Scientist: A tyrosine sits in the loop between a helix and a strand at this site on the target, the ferric uptake regulation protein of Synechococcus elongatus.

The target is: MTYTAASLKAELNERGWRLTPQREEILRVFQNLPAGEHLSAEDLYNHLLSRNSPISLSTIYRTLKLMARMGLLRELDLAEDHKHYELNQPLKHHHHLICVSCSKTIEFKSDSVLKIGAKTSEKEGYHLLDCQLTIHGVCPTCQRSLV

The starting 65-residue minibinder is: YEITIKINAKESYLSSYYKVKKKIKKLSKESKKDILKLLRKAKKILKSSSSSSSTWVTLRIRFKK

Structure prediction before any mutation:
Amino acid sequence: MTYTAASLKAELNERGWRLTPQREEILRVFQNLPAGEHLSAEDLYNHLLSRNSPISLSTIYRTLKLMARMGLLRELDLAEDHKHYELNQPLKHHHHLICVSCSKTIEFKSDSVLKIGAKTSEKEGYHLLDCQLTIHGVCPTCQRSLV
Amino acid sequence: YEITIKINAKESYLSSYYKVKKKIKKLSKESKKDILKLLRKAKKILKSSSSSSSTWVTLRIRFKK
């Protein structure tokens, strides 16, 4: 599902939530990210600062958490201390393989994981917000560096 | 409602199985079966990738009514 400004605004209003200009700007950043890229709260803060649109880090944290709770963003549990976020695209779900040493990330897809998440949600009477498989390991390059 | 399951490579399958089963106890029988199938796939991946303690898999499913 691709979010347009009108479709996003209608979806948020349906949920009783207002898309403020500040929230809209944050979401636009994610909408314009290249495929496979994701941002931490700190990355987003620095991005907005560099574009003369500073938003406090605390506001960014709160907004990212809220948007993830609502299903607009996917919250990624990477090897770093901080969560990363990307636009939630239900029809383009992908999973991550992450090197815990260098943070190199490889995306992969699994229809069976997505199908089971969707089937469980339907059976239990829930809306699926997110279904992620994340593999944490050490990439071949980092394995060789230990020598 | 959120299900988050963390499984590392050195954890036995049986230990992982009961940990997952406890977390999904309230789900329907069919949903439990499907999620336990994902556990089996995840442990298979961990087994083939070496049994390093620095390797683990996180399965995260988030729902909203």

How do they meet?

Colleague: That tyrosine, the target's Y126, touches binder residues Y1, F63 and K65. The binder's second strand pairs with the target's strand from H127 to H136, while its second helix lies against the target's helix. All structures and effects here are computed predictions, not measurements.

Scientist: Each round changes the parent, the best binder so far. Is predicted binding lower or higher after S53P, F63M and K64V?

Colleague: Slightly higher, so this becomes the parent. M63 keeps the target's S121 and Y126 but loses T120 and L128. V64 preserves the backbone bond to the target's H127 and removes a positive charge near its R15, which may ease repulsion. Loop position 53 makes no lasting contact either way. No single change can take the credit.

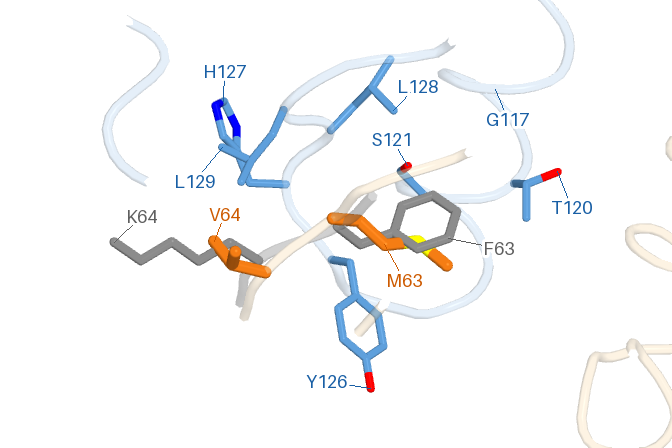
F63M and K64V near target residues S121, Y126, H127 and L129, with old side chains gray, new ones orange and target residues blue. Each close-up shows one of several predicted models, with close polar atoms joined by dashes; the description keeps to bonds found in a majority of the models.

Scientist: What is the predicted verdict on K10S, W56R and V64I: a help, a hindrance or neither?

Colleague: Neither, really, and the parent stays. R56 gives up tryptophan's contact with the target's V100 but keeps the backbone bond to H136. I64 does what valine did, and loop position 10 stays off the interface. Strand pairing relies on the backbone, which may explain the tolerance.

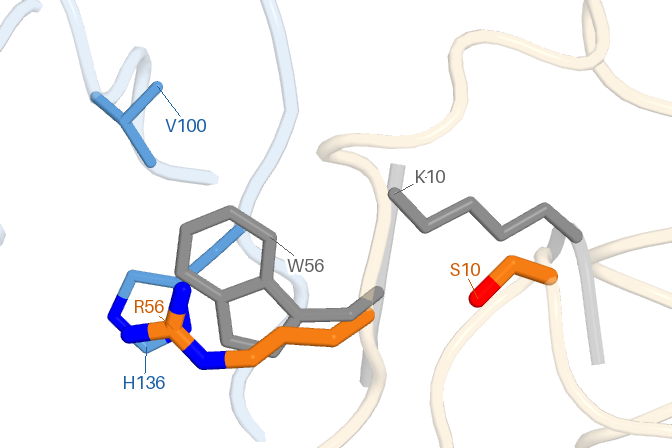
W56R and K10S, with target residues V100 and H136.

Scientist: Would S28E, I61T and R62V be expected to make it bind any differently?

Colleague: Yes, more weakly, so they are dropped. The binder cannot be placed reliably, leaving only the parent's contacts as clues. There, S28 hydrogen-bonds to the target's E124, which could repel a glutamate. I61 grazes the target's strand, and R62 reaches the backbone of its A68, as valine's side chain could not.

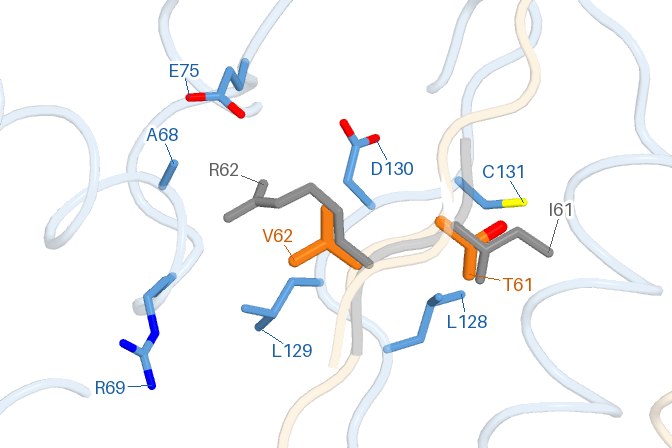
R62V and I61T, with target residues A68, L129, D130 and C131.

Scientist: Is modelled binding lower or higher with L38F, W56Y and K65R?

Colleague: Higher, and all three carry forward. On the binder's helix, L38 touched the target's V113 and I116, whereas F38 spans I116 and L133, plausibly filling nonpolar space between helix and strand. Y56 loses the target's V100 but adds a hydrogen bond to H136, and R65 only brushes Y126. Their contributions cannot be separated.

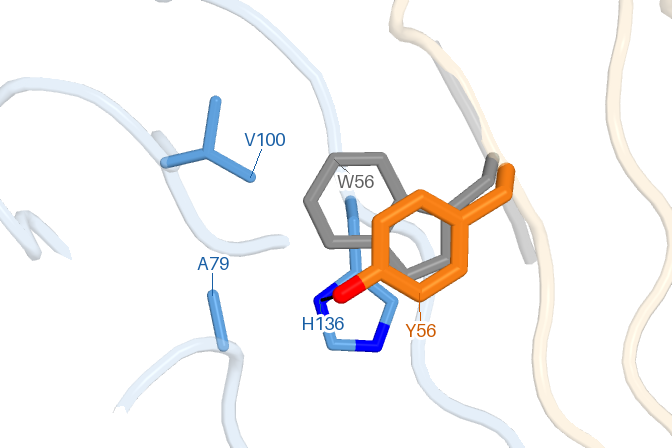
W56Y, with target residues A79, V100 and H136.

Scientist: Do L27N, E30Q and S31R help or hinder in the prediction?

Colleague: They hinder greatly, and no dependable arrangement emerges. In the parent, which stays, L27 rests against the target's E124, S31 hydrogen-bonds to it, and E30 forms a salt bridge with K123. Glutamine removes that charge, and arginine may be too large where serine sat.

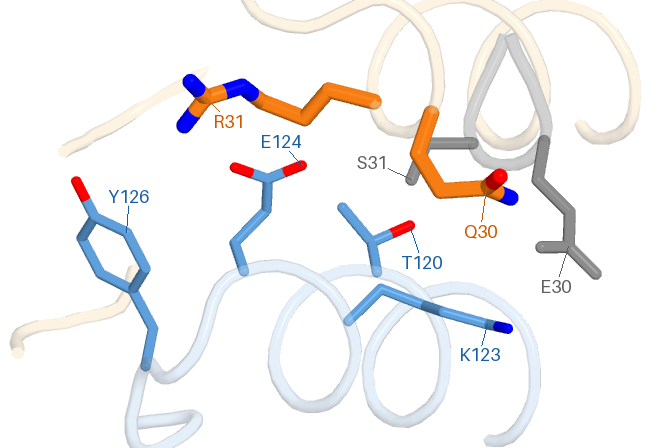
S31R and E30Q, with target residues T120, K123 and E124.

Scientist: Would S31Y, V57H and R65V alter predicted binding?

Colleague: Yes, it is far weaker, with the placement uncertain, so the parent stands. Tyrosine may crowd the spot where S31 meets the target's E124. Histidine puts a polar ring where V57 lay against the target's nonpolar L133 and I135. R65 had little contact to lose.

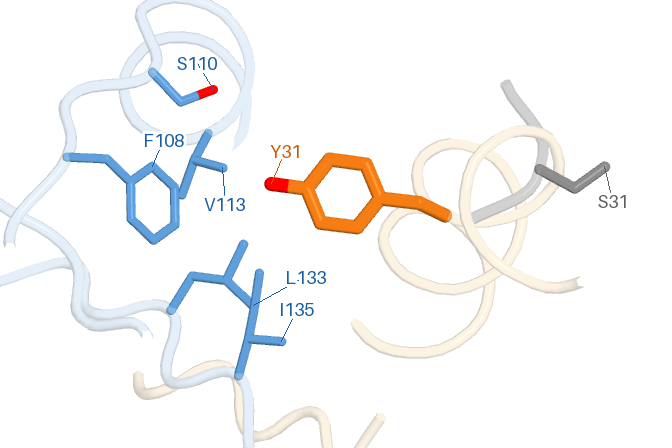
S31Y, with the old binder laid onto the new pose and target residues F108, V113, L133 and I135 drawn.

Scientist: Is computed binding lower or higher after S28Y, S31T and R65T?

Colleague: Essentially the same, so the parent is kept. Y28 retains only the backbone hydrogen bond to the target's E124. T31 still bonds to E124 and also touches T120, suggesting that a small hydroxyl side chain fits here. T65 lies against the target's Y126, while the binder's E30 loses its salt bridge.

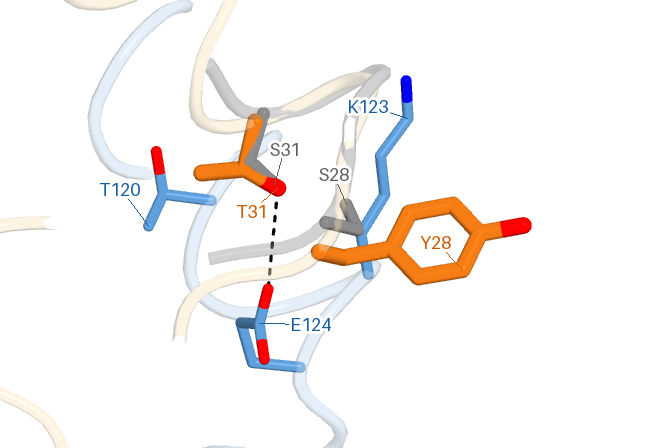
S31T and S28Y, with target residues T120, K123 and E124.

Scientist: What is your verdict on Y1F, I35Y and M63Q?

Colleague: A predicted hindrance, without a trustworthy pose, and none is kept. In the parent, Y1 and M63 both touch the target's Y126, while I35 skims its I116 and T120. Glutamine may be too polar beside that ring, or tyrosine too bulky between the helices.

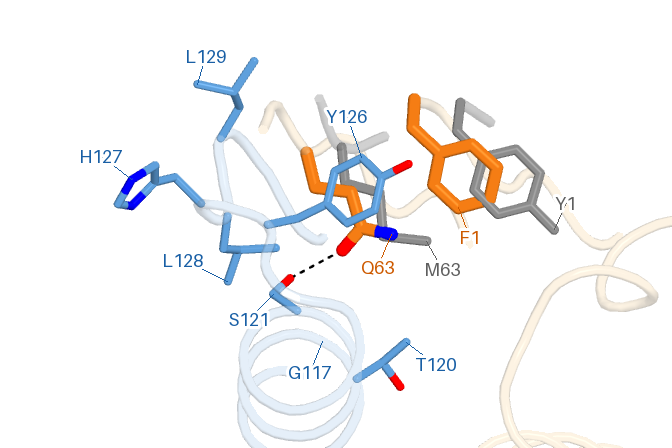
M63Q and Y1F, with target residues T120, S121 and Y126.

Scientist: Would L27R, S31Y and R65V leave it binding differently from the parent?

Colleague: Yes, far more weakly in the prediction, and they are discarded. The new contacts are uncertain, but L27 and S31 both met the target's E124. Every variant with a large residue at binder position 31 fares very poorly, which suggests crowding, though other changes always come along.

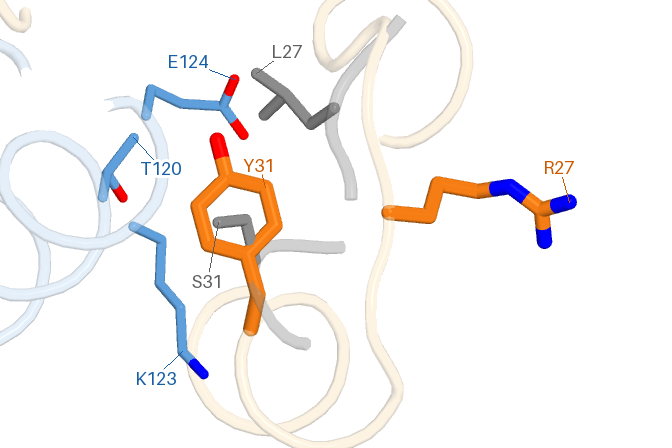
S31Y and L27R, with target residues T120, K123 and E124.

Scientist: Is predicted binding lower or higher after Y1M, Y56R and R60K?

Colleague: Much higher, making this the parent. M1 takes over the contact with the target's Y126. R56 keeps the backbone pairing with H136, though tyrosine's extra hydrogen bond goes. K60, like arginine, forms a salt bridge with the target's E75 near its positive K83. Elsewhere, the binder's R62 gains a hydrogen bond to the target's L73 backbone, and M63 reaches T120. These modest shifts do not readily explain so large a gain.

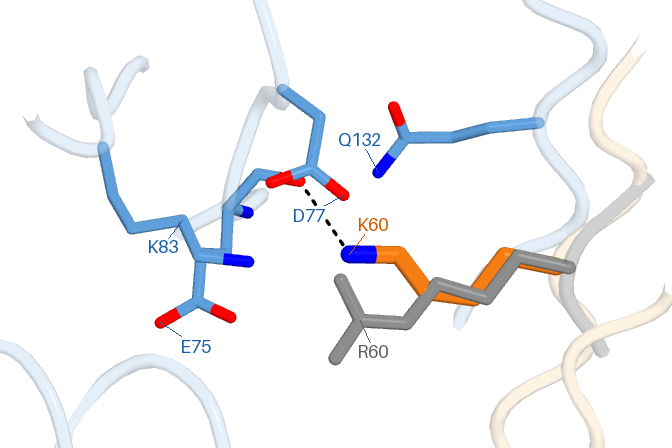
R60K, with target residues E75, D77, K83 and Q132.

Scientist: Are M1Y, S54N and R65K a help, a hindrance or neither?

Colleague: A hindrance, as modelled, so the parent holds. Binder positions 1 and 65 still touch the target's Y126. N54 hydrogen-bonds to the target's E80 and touches V100, where serine only grazed H136 and V138. The binder's M63 loses T120, but the contacts offer no clear cause.

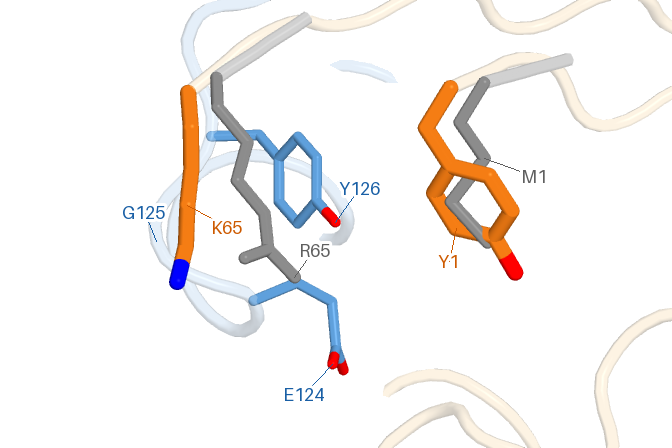
R65K and M1Y, with target residues E124, G125 and Y126.

Scientist: Would M1Y, E30D and K60V shift the expected binding?

Colleague: Yes, it weakens, and they are set aside. Y1 and D30 keep their target partners, Y126 and K123. V60 holds the backbone bond to the target's Q132 but cannot form the salt bridge to E75, and the binder's R62 loses its bond to L73. The missing charge may matter, although M1Y is shared with the previous round's decline.

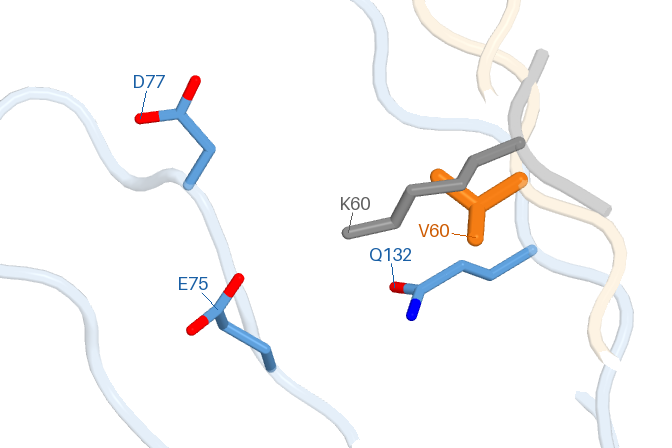
K60V, with target residues E75, D77 and Q132.

Scientist: Is modelled binding lower or higher with D34L, V57T and M63F?

Colleague: Much lower, so the parent remains. L34 trades a salt bridge with the target's K123 for contact with K119. T57 brings a polar hydroxyl to the position facing the target's nonpolar L133. F63 keeps Y126 but loses T120 and S121, and the binder's M1 and F38 lose Y126 and L133 respectively. Phenylalanine did reach T120 and S121 in the starting design, so its fit probably depends on its neighbours.

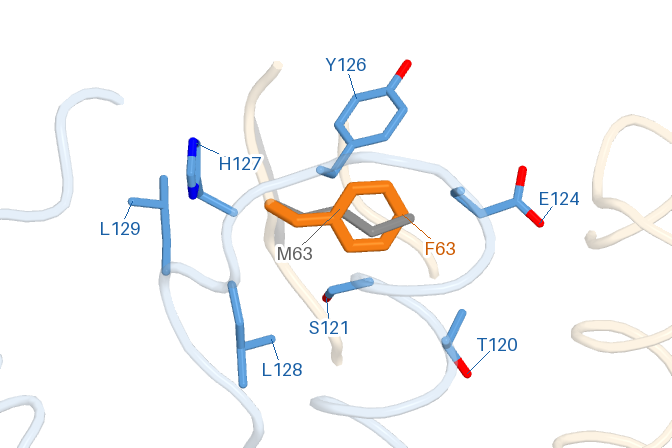
M63F, with target residues T120, S121 and Y126.

Scientist: How would you judge T58S, M63H and V64G for binding?

Colleague: A large predicted hindrance, with no reliable placement, so they are not kept. T58 and V64 paired with the backbone of the target's T134 and H127. Serine and especially glycine favor strands less, which could loosen that pairing. Histidine may also suit the space beside the target's Y126 less than methionine does.

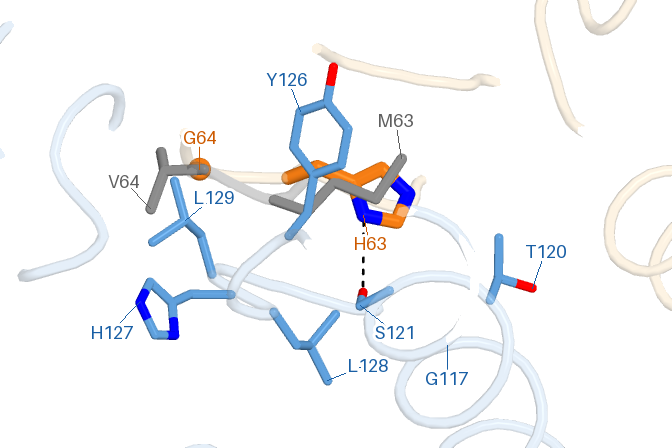
M63H and V64G, with target residues T120, S121, Y126 and H127.

Scientist: Which design comes out best overall?

Colleague: The one from round ten, carrying Y1M, L38F, S53P, W56R, R60K, F63M, K64V and K65R relative to the start. Its predicted binding is far better, with moderate confidence in the interface.

Its sequence is: MEITIKINAKESYLSSYYKVKKKIKKLSKESKKDILKFLRKAKKILKSSSSSPSTRVTLKIRMVR

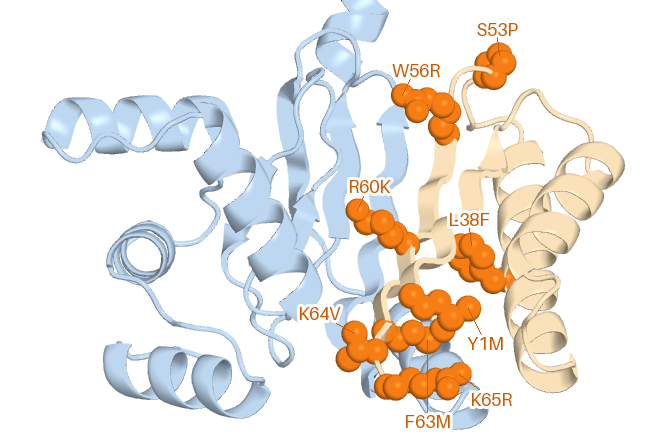
The final complex, with the target pale blue, the binder pale orange and side chains that differ from the start as orange spheres.

Scientist: So what does this target want from a binder?

Colleague: The predictions favor a strand that pairs through binder positions 56, 58, 60, 62 and 64, with lysine at 60 facing the target's E75 and arginine at 62 reaching its A68, L73 and D130. They favor nonpolar packing: methionines at 1 and 63 around the target's Y126, F38 and V57 on its L133, and valine or isoleucine at 64 on its L129. On the binder's helix, they favor serine or threonine at 31 for the target's E124, and an acid at 34 for its K123. Since the changes come in groups, each preference is an inference. The predictions argue against bulk at 31, polar residues at 57 or 63, glycine in the pairing strand, and removing the charges at 34, 60 or 62.